Student: A loop phenylalanine sits at the centre of this site on the target, a DUF4160 domain-containing protein from a Rhodospirillaceae bacterium.

The target sequence is: MPRINDARQGIEISIFFGDHDPPYVHIYDAGQKAKVDIASGEIIEGRLSRSGYKKVTAWLDRNREFAMTKWDEFCR

The starting binder, a nanobody, is: QVQLQESGGGLVQAGGSLRLSCAASGTIDDIYQMGWYRQAPGKERELVAGIFSGFPPNYADSVKSRFTISRDNAKNTVYLQMNSLKPEDTAVYYCAAVLGRNLGTLYWGQGTQVTVSS

Co-folded model of the target and the binder:
């Protein structure tokens, strides 16, 4: 997975080259997959456990600008 | 740490084909994804195609069905097969790679010119 977060955070957050707007991240956590909108933090595809979703939203709350920068670099 | 070398650009008539190559060398164990971008004069650089281990490739809408990205893992080389070329495909084409160790950092090749004449 083209991970953009630190592996020690216990969750994989990824952006692929050429994904289409609106901006989102791919999440792999505990065998589950999801797409999460960067701006809103909403799950737009797939599912996460309650603890997995908490990890994603906490990461986005601290890293939203970084994630948007990577979206622009990888997808625009 | 990683070096990317493009080849295969040139001058071709509209409707023609070209195959670009990008050879990766150096500390390549960490390459997570590779892709092709292009930049025409006076325009912003744009993504053309991306390839990822274990996943289908992605393409810009403007090149779908005409361009194909592929990878030869034994040679650490990524290809862009460009068919049915149009004058609007004229640009410098850049190879790009993302390494996992660098948390999404892009590495760029030097670029190869593709010119499509009518």

How do they meet?

Tutor: That residue is target Phe17, numbering sequentially along each chain rather than by an antibody scheme. Binder Gln33, Leu47, Phe52, Val98 and Leu106 surround it, while Gln33 and Asn58 hydrogen-bond to its backbone. All structures and outcomes here are computed, not measured.

Student: The first trial changes binder Gly104 to Lys. Is that a better, worse or equivalent binder?

Tutor: A far worse one, by prediction. Gly104, in CDR3, makes a backbone hydrogen bond to target Lys70, and with lysine no reliable pose emerges. Added bulk, or a positive charge beside Lys70, may be responsible.

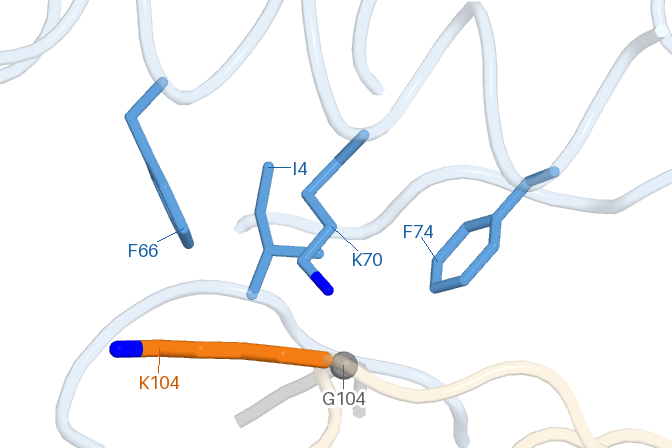
Binder Gly104 to Lys, with the old residue gray, the new orange, and target Ile4, Phe66, Lys70 and Phe74 blue. Each close-up shows one of several predicted models, with close polar atoms joined by dashes; the discussion ignores those that don't recur across predictions.

Student: Does the Val98 to Thr variant bind more tightly than the starting design?

Tutor: Yes, far more tightly in the prediction, and it becomes the running best. Both side chains rest against target Phe17 and Phe74 from CDR3. Elsewhere, binder Tyr32 leaves target Met1 to pack against and hydrogen-bond with Arg3. Threonine keeps valine's branched shape while adding a hydroxyl, but its own contacts do not explain so large a gain.

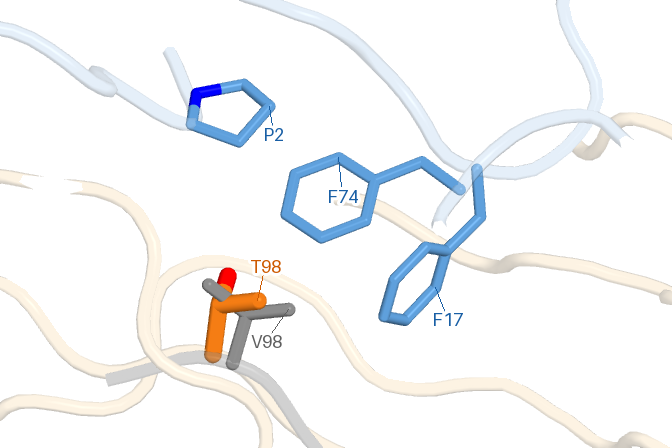
Val98 to Thr, with target Pro2, Phe17 and Phe74.

Student: Is Gly35 to Ile predicted to improve on the running best?

Tutor: No, it is a large step backward. Gly35, in CDR1, only grazes target Phe17, and the variant cannot be placed with confidence. There may be no room for a side chain beside that ring.

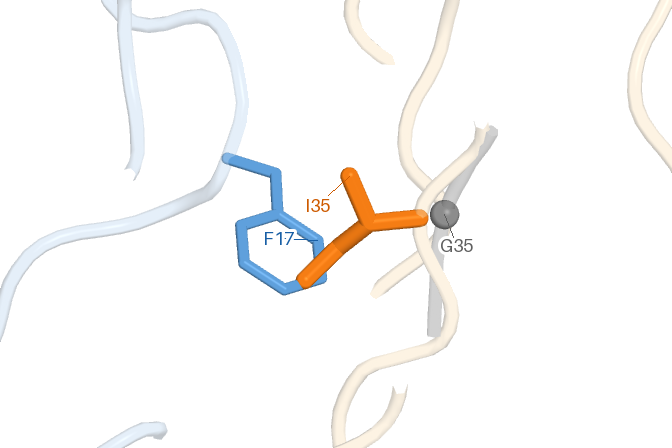
Gly35 to Ile, laid onto the earlier design's pose, with target Phe17.

Student: How would binding shift with Gln33 to Met and Phe52 to Ile together?

Tutor: It is predicted to weaken sharply, leaving no dependable pose. Gln33, in CDR1, lies against target Pro2, Phe16 and Phe17 and hydrogen-bonds to the backbone of Ile15 and Phe17. Binder Phe52, in CDR2, meets both target rings. Methionine cannot reproduce the amide's bonds, a plausible cause, but the trial does not separate the substitutions.

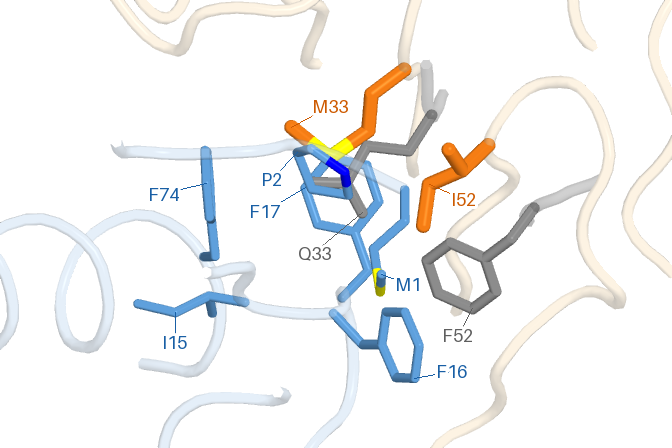
Gln33 to Met and Phe52 to Ile, with target Pro2, Ile15, Phe16 and Phe17.

Student: Is Gly104 to Arg harmful or helpful to the complex?

Tutor: Very harmful, as modelled. Where glycine bonds to target Lys70 through its backbone, arginine yields no trustworthy complex. Like lysine, it is long and positive, so size and charge both remain suspects.

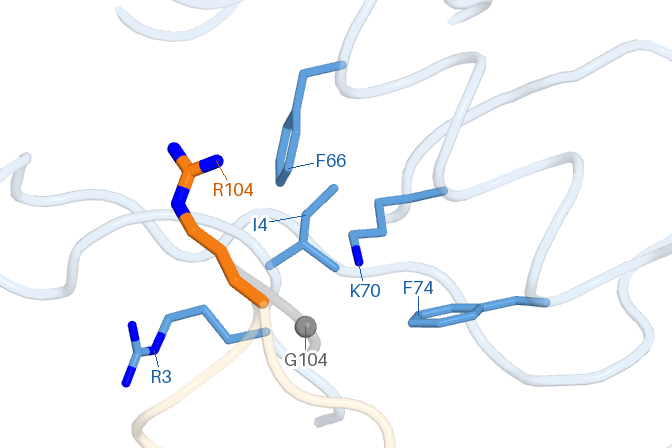
Gly104 to Arg, laid onto the earlier pose, with target Arg3, Ile4, Phe66, Lys70 and Phe74.

Student: Is Phe55 to Ile better, worse or equivalent?

Tutor: Equivalent in the prediction, so Phe55 stays. This CDR2 ring covers target Met1 and Phe16, while isoleucine keeps only Phe16. Binder Tyr32 regains target Met1, and binder Leu106 loses target Glu73. A smaller hydrophobic group seems sufficient here.

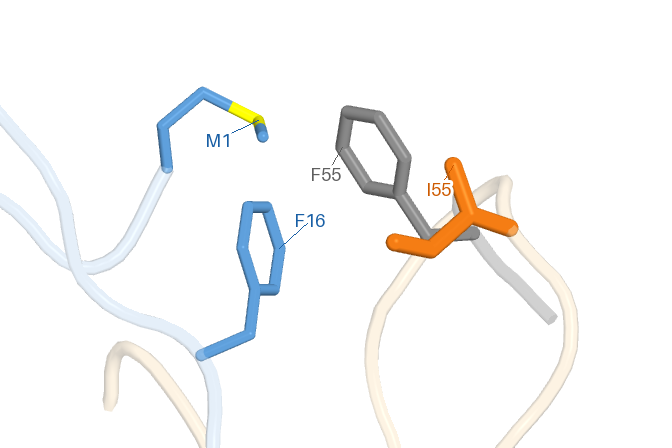
Phe55 to Ile, with target Met1 and Phe16.

Student: Does Leu103 to Pro give tighter binding than the running best?

Tutor: Yes, predicted binding is tighter, and proline is carried forward. In the running best, this CDR3 leucine only brushes target Ile4, Asn5, Phe66 and Lys70, whereas proline settles against Arg3 and Ile4. Its ring restricts the backbone and may steady the loop. The gain comes despite binder Phe55 losing target Met1 and binder Leu106 losing target Glu73.

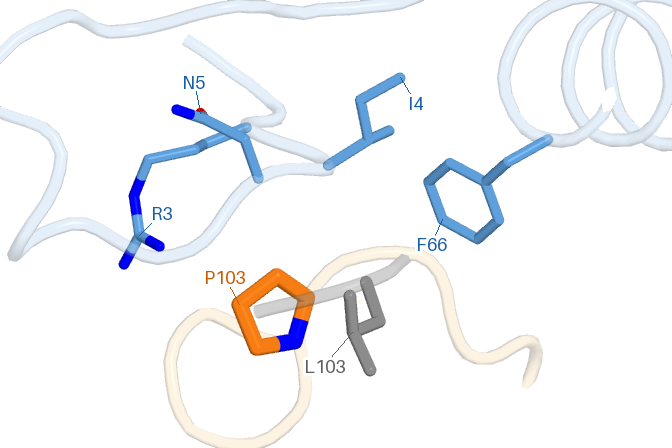
Leu103 to Pro, with target Arg3, Ile4, Asn5 and Phe66.

Student: Is Gly35 to Asp expected to be an improvement?

Tutor: No, a major setback. Glycine's faint contact with target Phe17 gives way to an uncertain pose. Since hydrophobic isoleucine and charged aspartate fare alike, lack of space is the simplest inference.

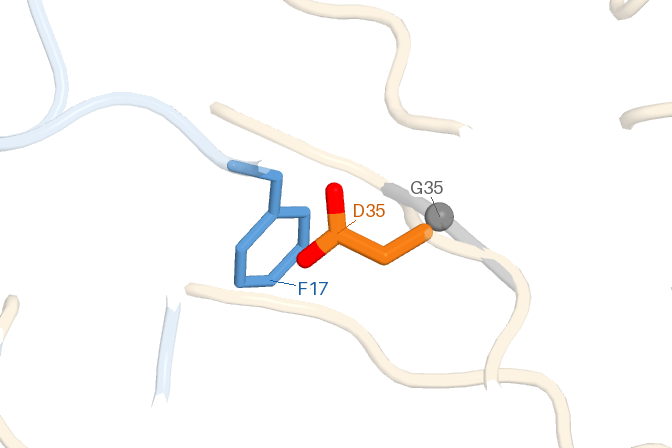
Gly35 to Asp, laid onto the earlier pose, with target Phe17.

Student: How would binding respond to Asn58 to Ser with Tyr59 to Thr?

Tutor: It is not predicted to shift, and neither CDR2 substitution is kept. Serine preserves asparagine's bond to the target Phe17 backbone and its packing against Gly18, but drops the hydrogen bond to Asp19. Threonine gives up tyrosine's light touch on target His20. Binder Leu106 regains target Glu73, while binder Leu47 loses target Gly18.

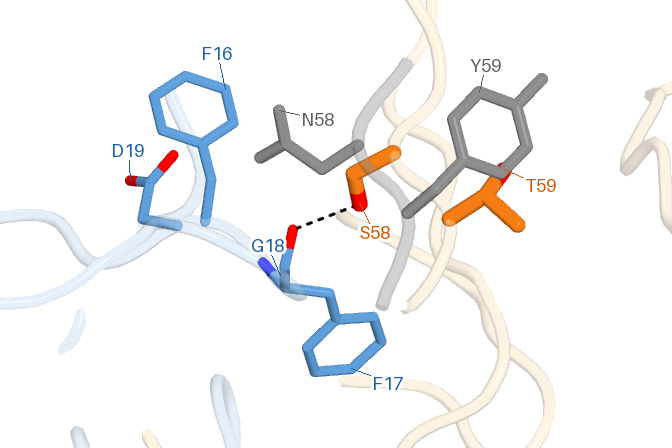
Asn58 to Ser and Tyr59 to Thr, with target Phe16, Phe17, Gly18 and Asp19.

Student: Does Asn58 to Leu help or harm the complex?

Tutor: It does severe harm in the prediction, with no convincing pose. Leucine is close to asparagine in size, but its side chain cannot hydrogen-bond. Because serine manages without target Asp19, the bond to the Phe17 backbone is probably the important loss.

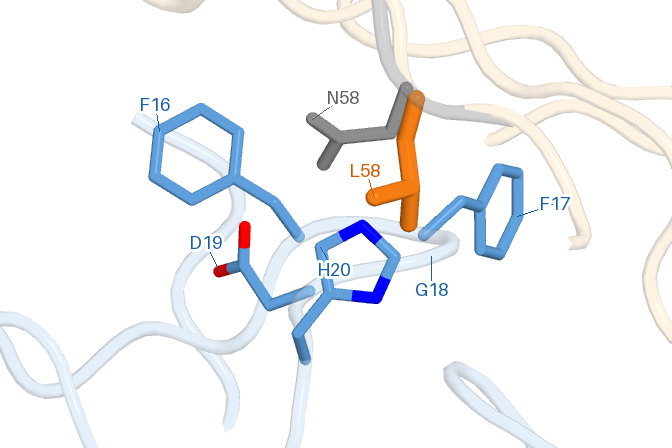
Asn58 to Leu, laid onto the earlier pose, with target Phe16 through His20.

Student: How does Tyr32 to Asn rate: better, worse or equivalent?

Tutor: Equivalent, as computed, so it is not adopted. Tyr32, in CDR1, spans target Met1, Pro2 and Arg3 and hydrogen-bonds to Arg3. Asparagine keeps only Pro2, but a new backbone hydrogen bond from binder Gly100 to target Arg3 may compensate.

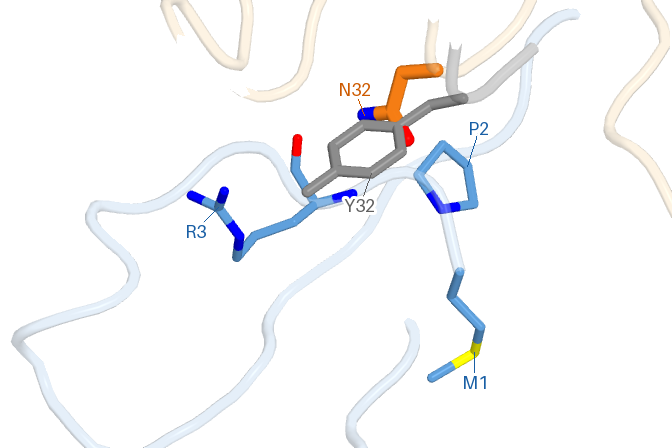
Tyr32 to Asn, with target Met1, Pro2 and Arg3.

Student: Does a variant with Gln33 to Asp and Phe55 to Arg bind more tightly?

Tutor: No, it is predicted to bind far less tightly, and its placement is unreliable. Aspartate is shorter than glutamine and lacks its hydrogen-bond donor, which may break the bonds to the target backbone at Ile15 and Phe17. Arginine puts a charge where binder Phe55 meets target Phe16. Either could be responsible.

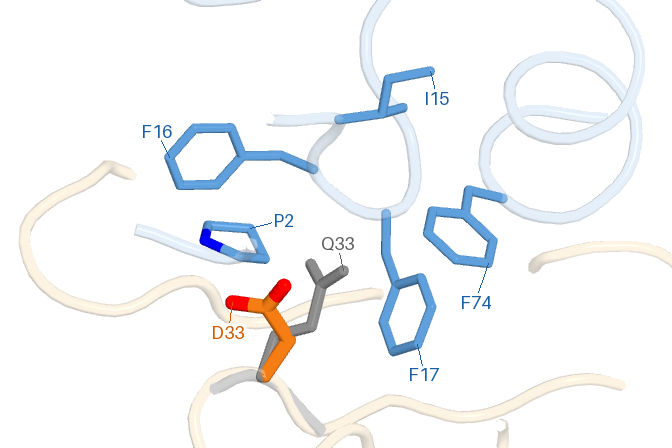
Gln33 to Asp, laid onto the earlier pose, with target Pro2, Ile15, Phe16, Phe17 and Phe74.

Student: Is Phe52 to Tyr a predicted improvement?

Tutor: No, it is roughly equal, and the running best stands. Phenylalanine contacts target Phe16 and Phe17. Tyrosine keeps Phe16, trades Phe17 for Met1 and Pro2, and hydrogen-bonds to the Met1 backbone. The gains and the loss appear to cancel.

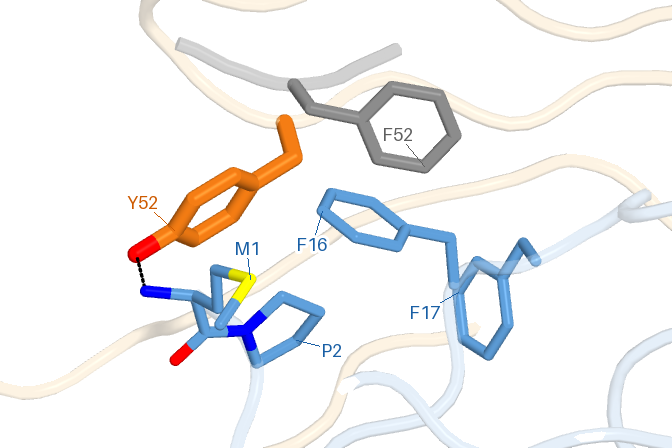
Phe52 to Tyr, with target Met1, Pro2, Phe16 and Phe17.

Student: How would binding shift if the binder took on Tyr59 to Leu?

Tutor: No shift is expected, so Tyr59 remains. Tyrosine only skims target His20 and leucine has no consistent partner, suggesting that this position contributes little.

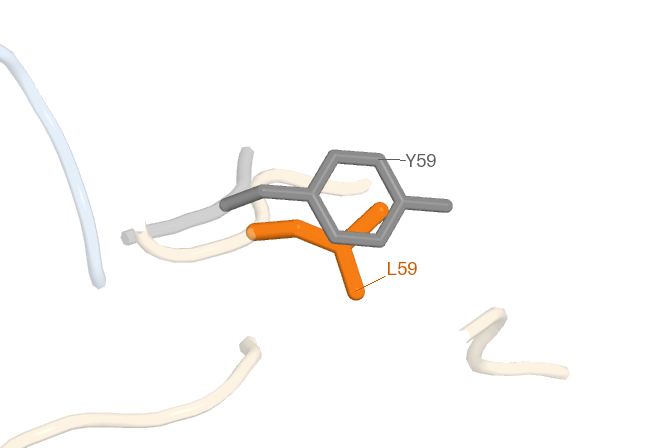
Tyr59 to Leu, with no target residue near enough to be drawn.

Student: Are Tyr32 to Leu and Phe52 to Thr together harmful or helpful?

Tutor: Helpful, by prediction, and both enter the running best. Leu32 still lies against target Pro2 and Arg3, without tyrosine's Met1 contact or its hydrogen bond to Arg3. Thr52 keeps target Phe16 and exchanges Phe17 for Pro2, while binder Phe55 regains target Met1. Smaller side chains may fit the target's N-terminus better, though neither substitution can take the credit alone.

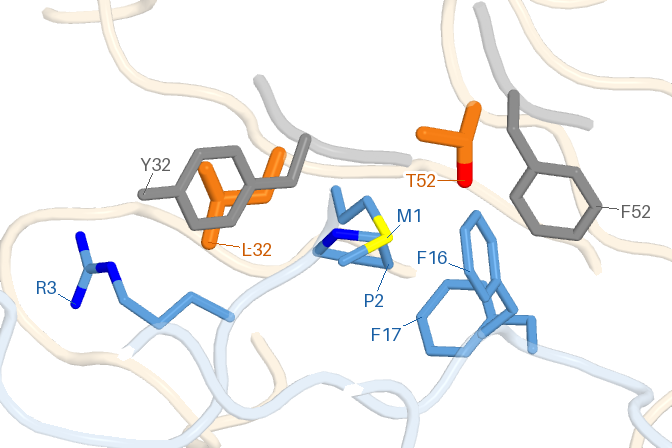
Tyr32 to Leu and Phe52 to Thr, with target Met1, Pro2, Arg3, Phe16 and Phe17.

Student: Does Gly104 to Trp make a better, worse or equivalent binder?

Tutor: A worse one, as modelled. Tryptophan retains glycine's backbone bond to target Lys70 and packs against Ile13, Ser14, Ile15, Trp59, Phe66 and Lys70. Binder Tyr37 also gains contacts with target Phe17 and Phe74. However, binder Leu32 loses target Pro2 and Arg3, and binder Gln33 loses Pro2. Accommodating the large ring may pull CDR1 away from the target's N-terminus.

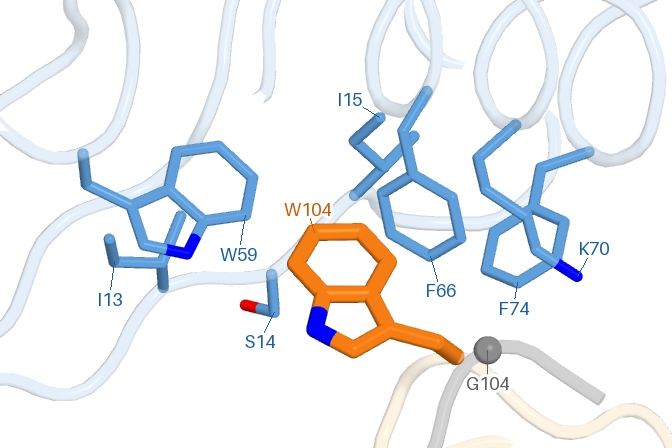
Gly104 to Trp, with target Ile13, Ser14, Ile15, Trp59, Phe66, Lys70 and Phe74.

Student: Does Gly35 to Asn with Gly104 to Asn tighten binding?

Tutor: No, computed binding is far weaker. One glycine sits near target Phe17 and the other bonds to target Lys70, and replacing both leaves no credible pose. Crowding would fit the earlier trials at each position, but their shares cannot be separated.

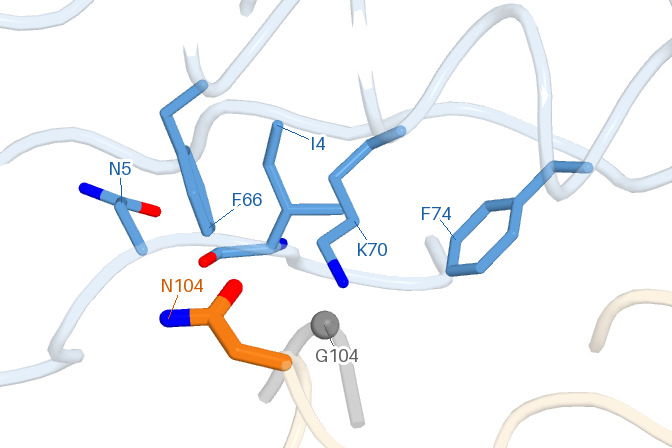
Gly104 to Asn, laid onto the earlier pose, with target Ile4, Asn5, Phe66, Lys70 and Phe74.

Student: Is Asn58 to Thr predicted to improve on the running best?

Tutor: No, it is about level, so Asn58 stays. Like serine, threonine keeps the target Phe17 backbone bond and the Gly18 contact while losing Asp19, again suggesting that the Asp19 bond is dispensable.

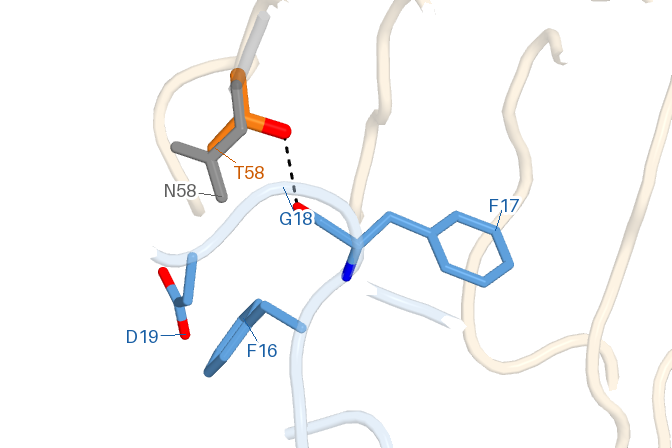
Asn58 to Thr, with target Phe16, Phe17, Gly18 and Asp19.

Student: Which design is best overall?

Tutor: The one combining Val98 to Thr, Leu103 to Pro, Tyr32 to Leu and Phe52 to Thr. It is predicted to bind far better than the start, with a confidently modelled interface.

Its sequence is: QVQLQESGGGLVQAGGSLRLSCAASGTIDDILQMGWYRQAPGKERELVAGITSGFPPNYADSVKSRFTISRDNAKNTVYLQMNSLKPEDTAVYYCAATLGRNPGTLYWGQGTQVTVSS

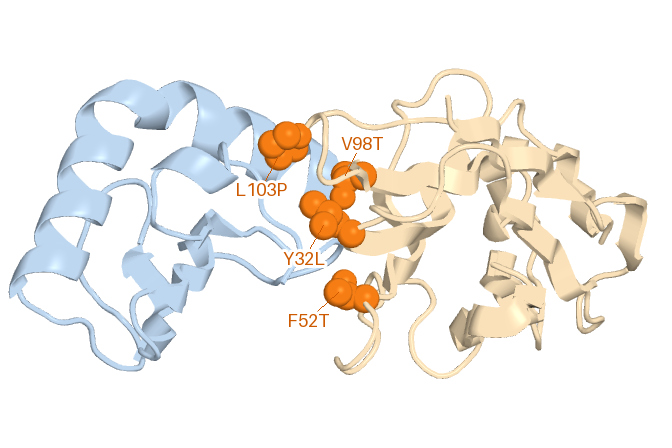
The final complex, with the target pale blue, the binder pale orange and side chains that differ from the start as orange spheres.

Student: What does this target want from a binder?

Tutor: The predictions favor enclosing target Phe17 with binder Gln33, Leu47, Thr98 and Leu106 while hydrogen-bonding to its backbone. Threonine suits position 98 much better than valine, and position 58 takes a small hydrogen-bonding residue: Asn, Ser or Thr. Gln33 looks worth keeping, although it is only ever changed alongside another residue. From the framework, Tyr37 and Leu47 bond to the backbone of target Glu73 and Arg76, respectively.

Against the target's N-terminus and Phe16, the predictions favor binder Pro103, Leu32 paired with Thr52, and a hydrophobic Phe or Ile at 55. They argue against leucine at 58 and against replacing binder Gly35 or Gly104, even when a larger side chain brings new contacts.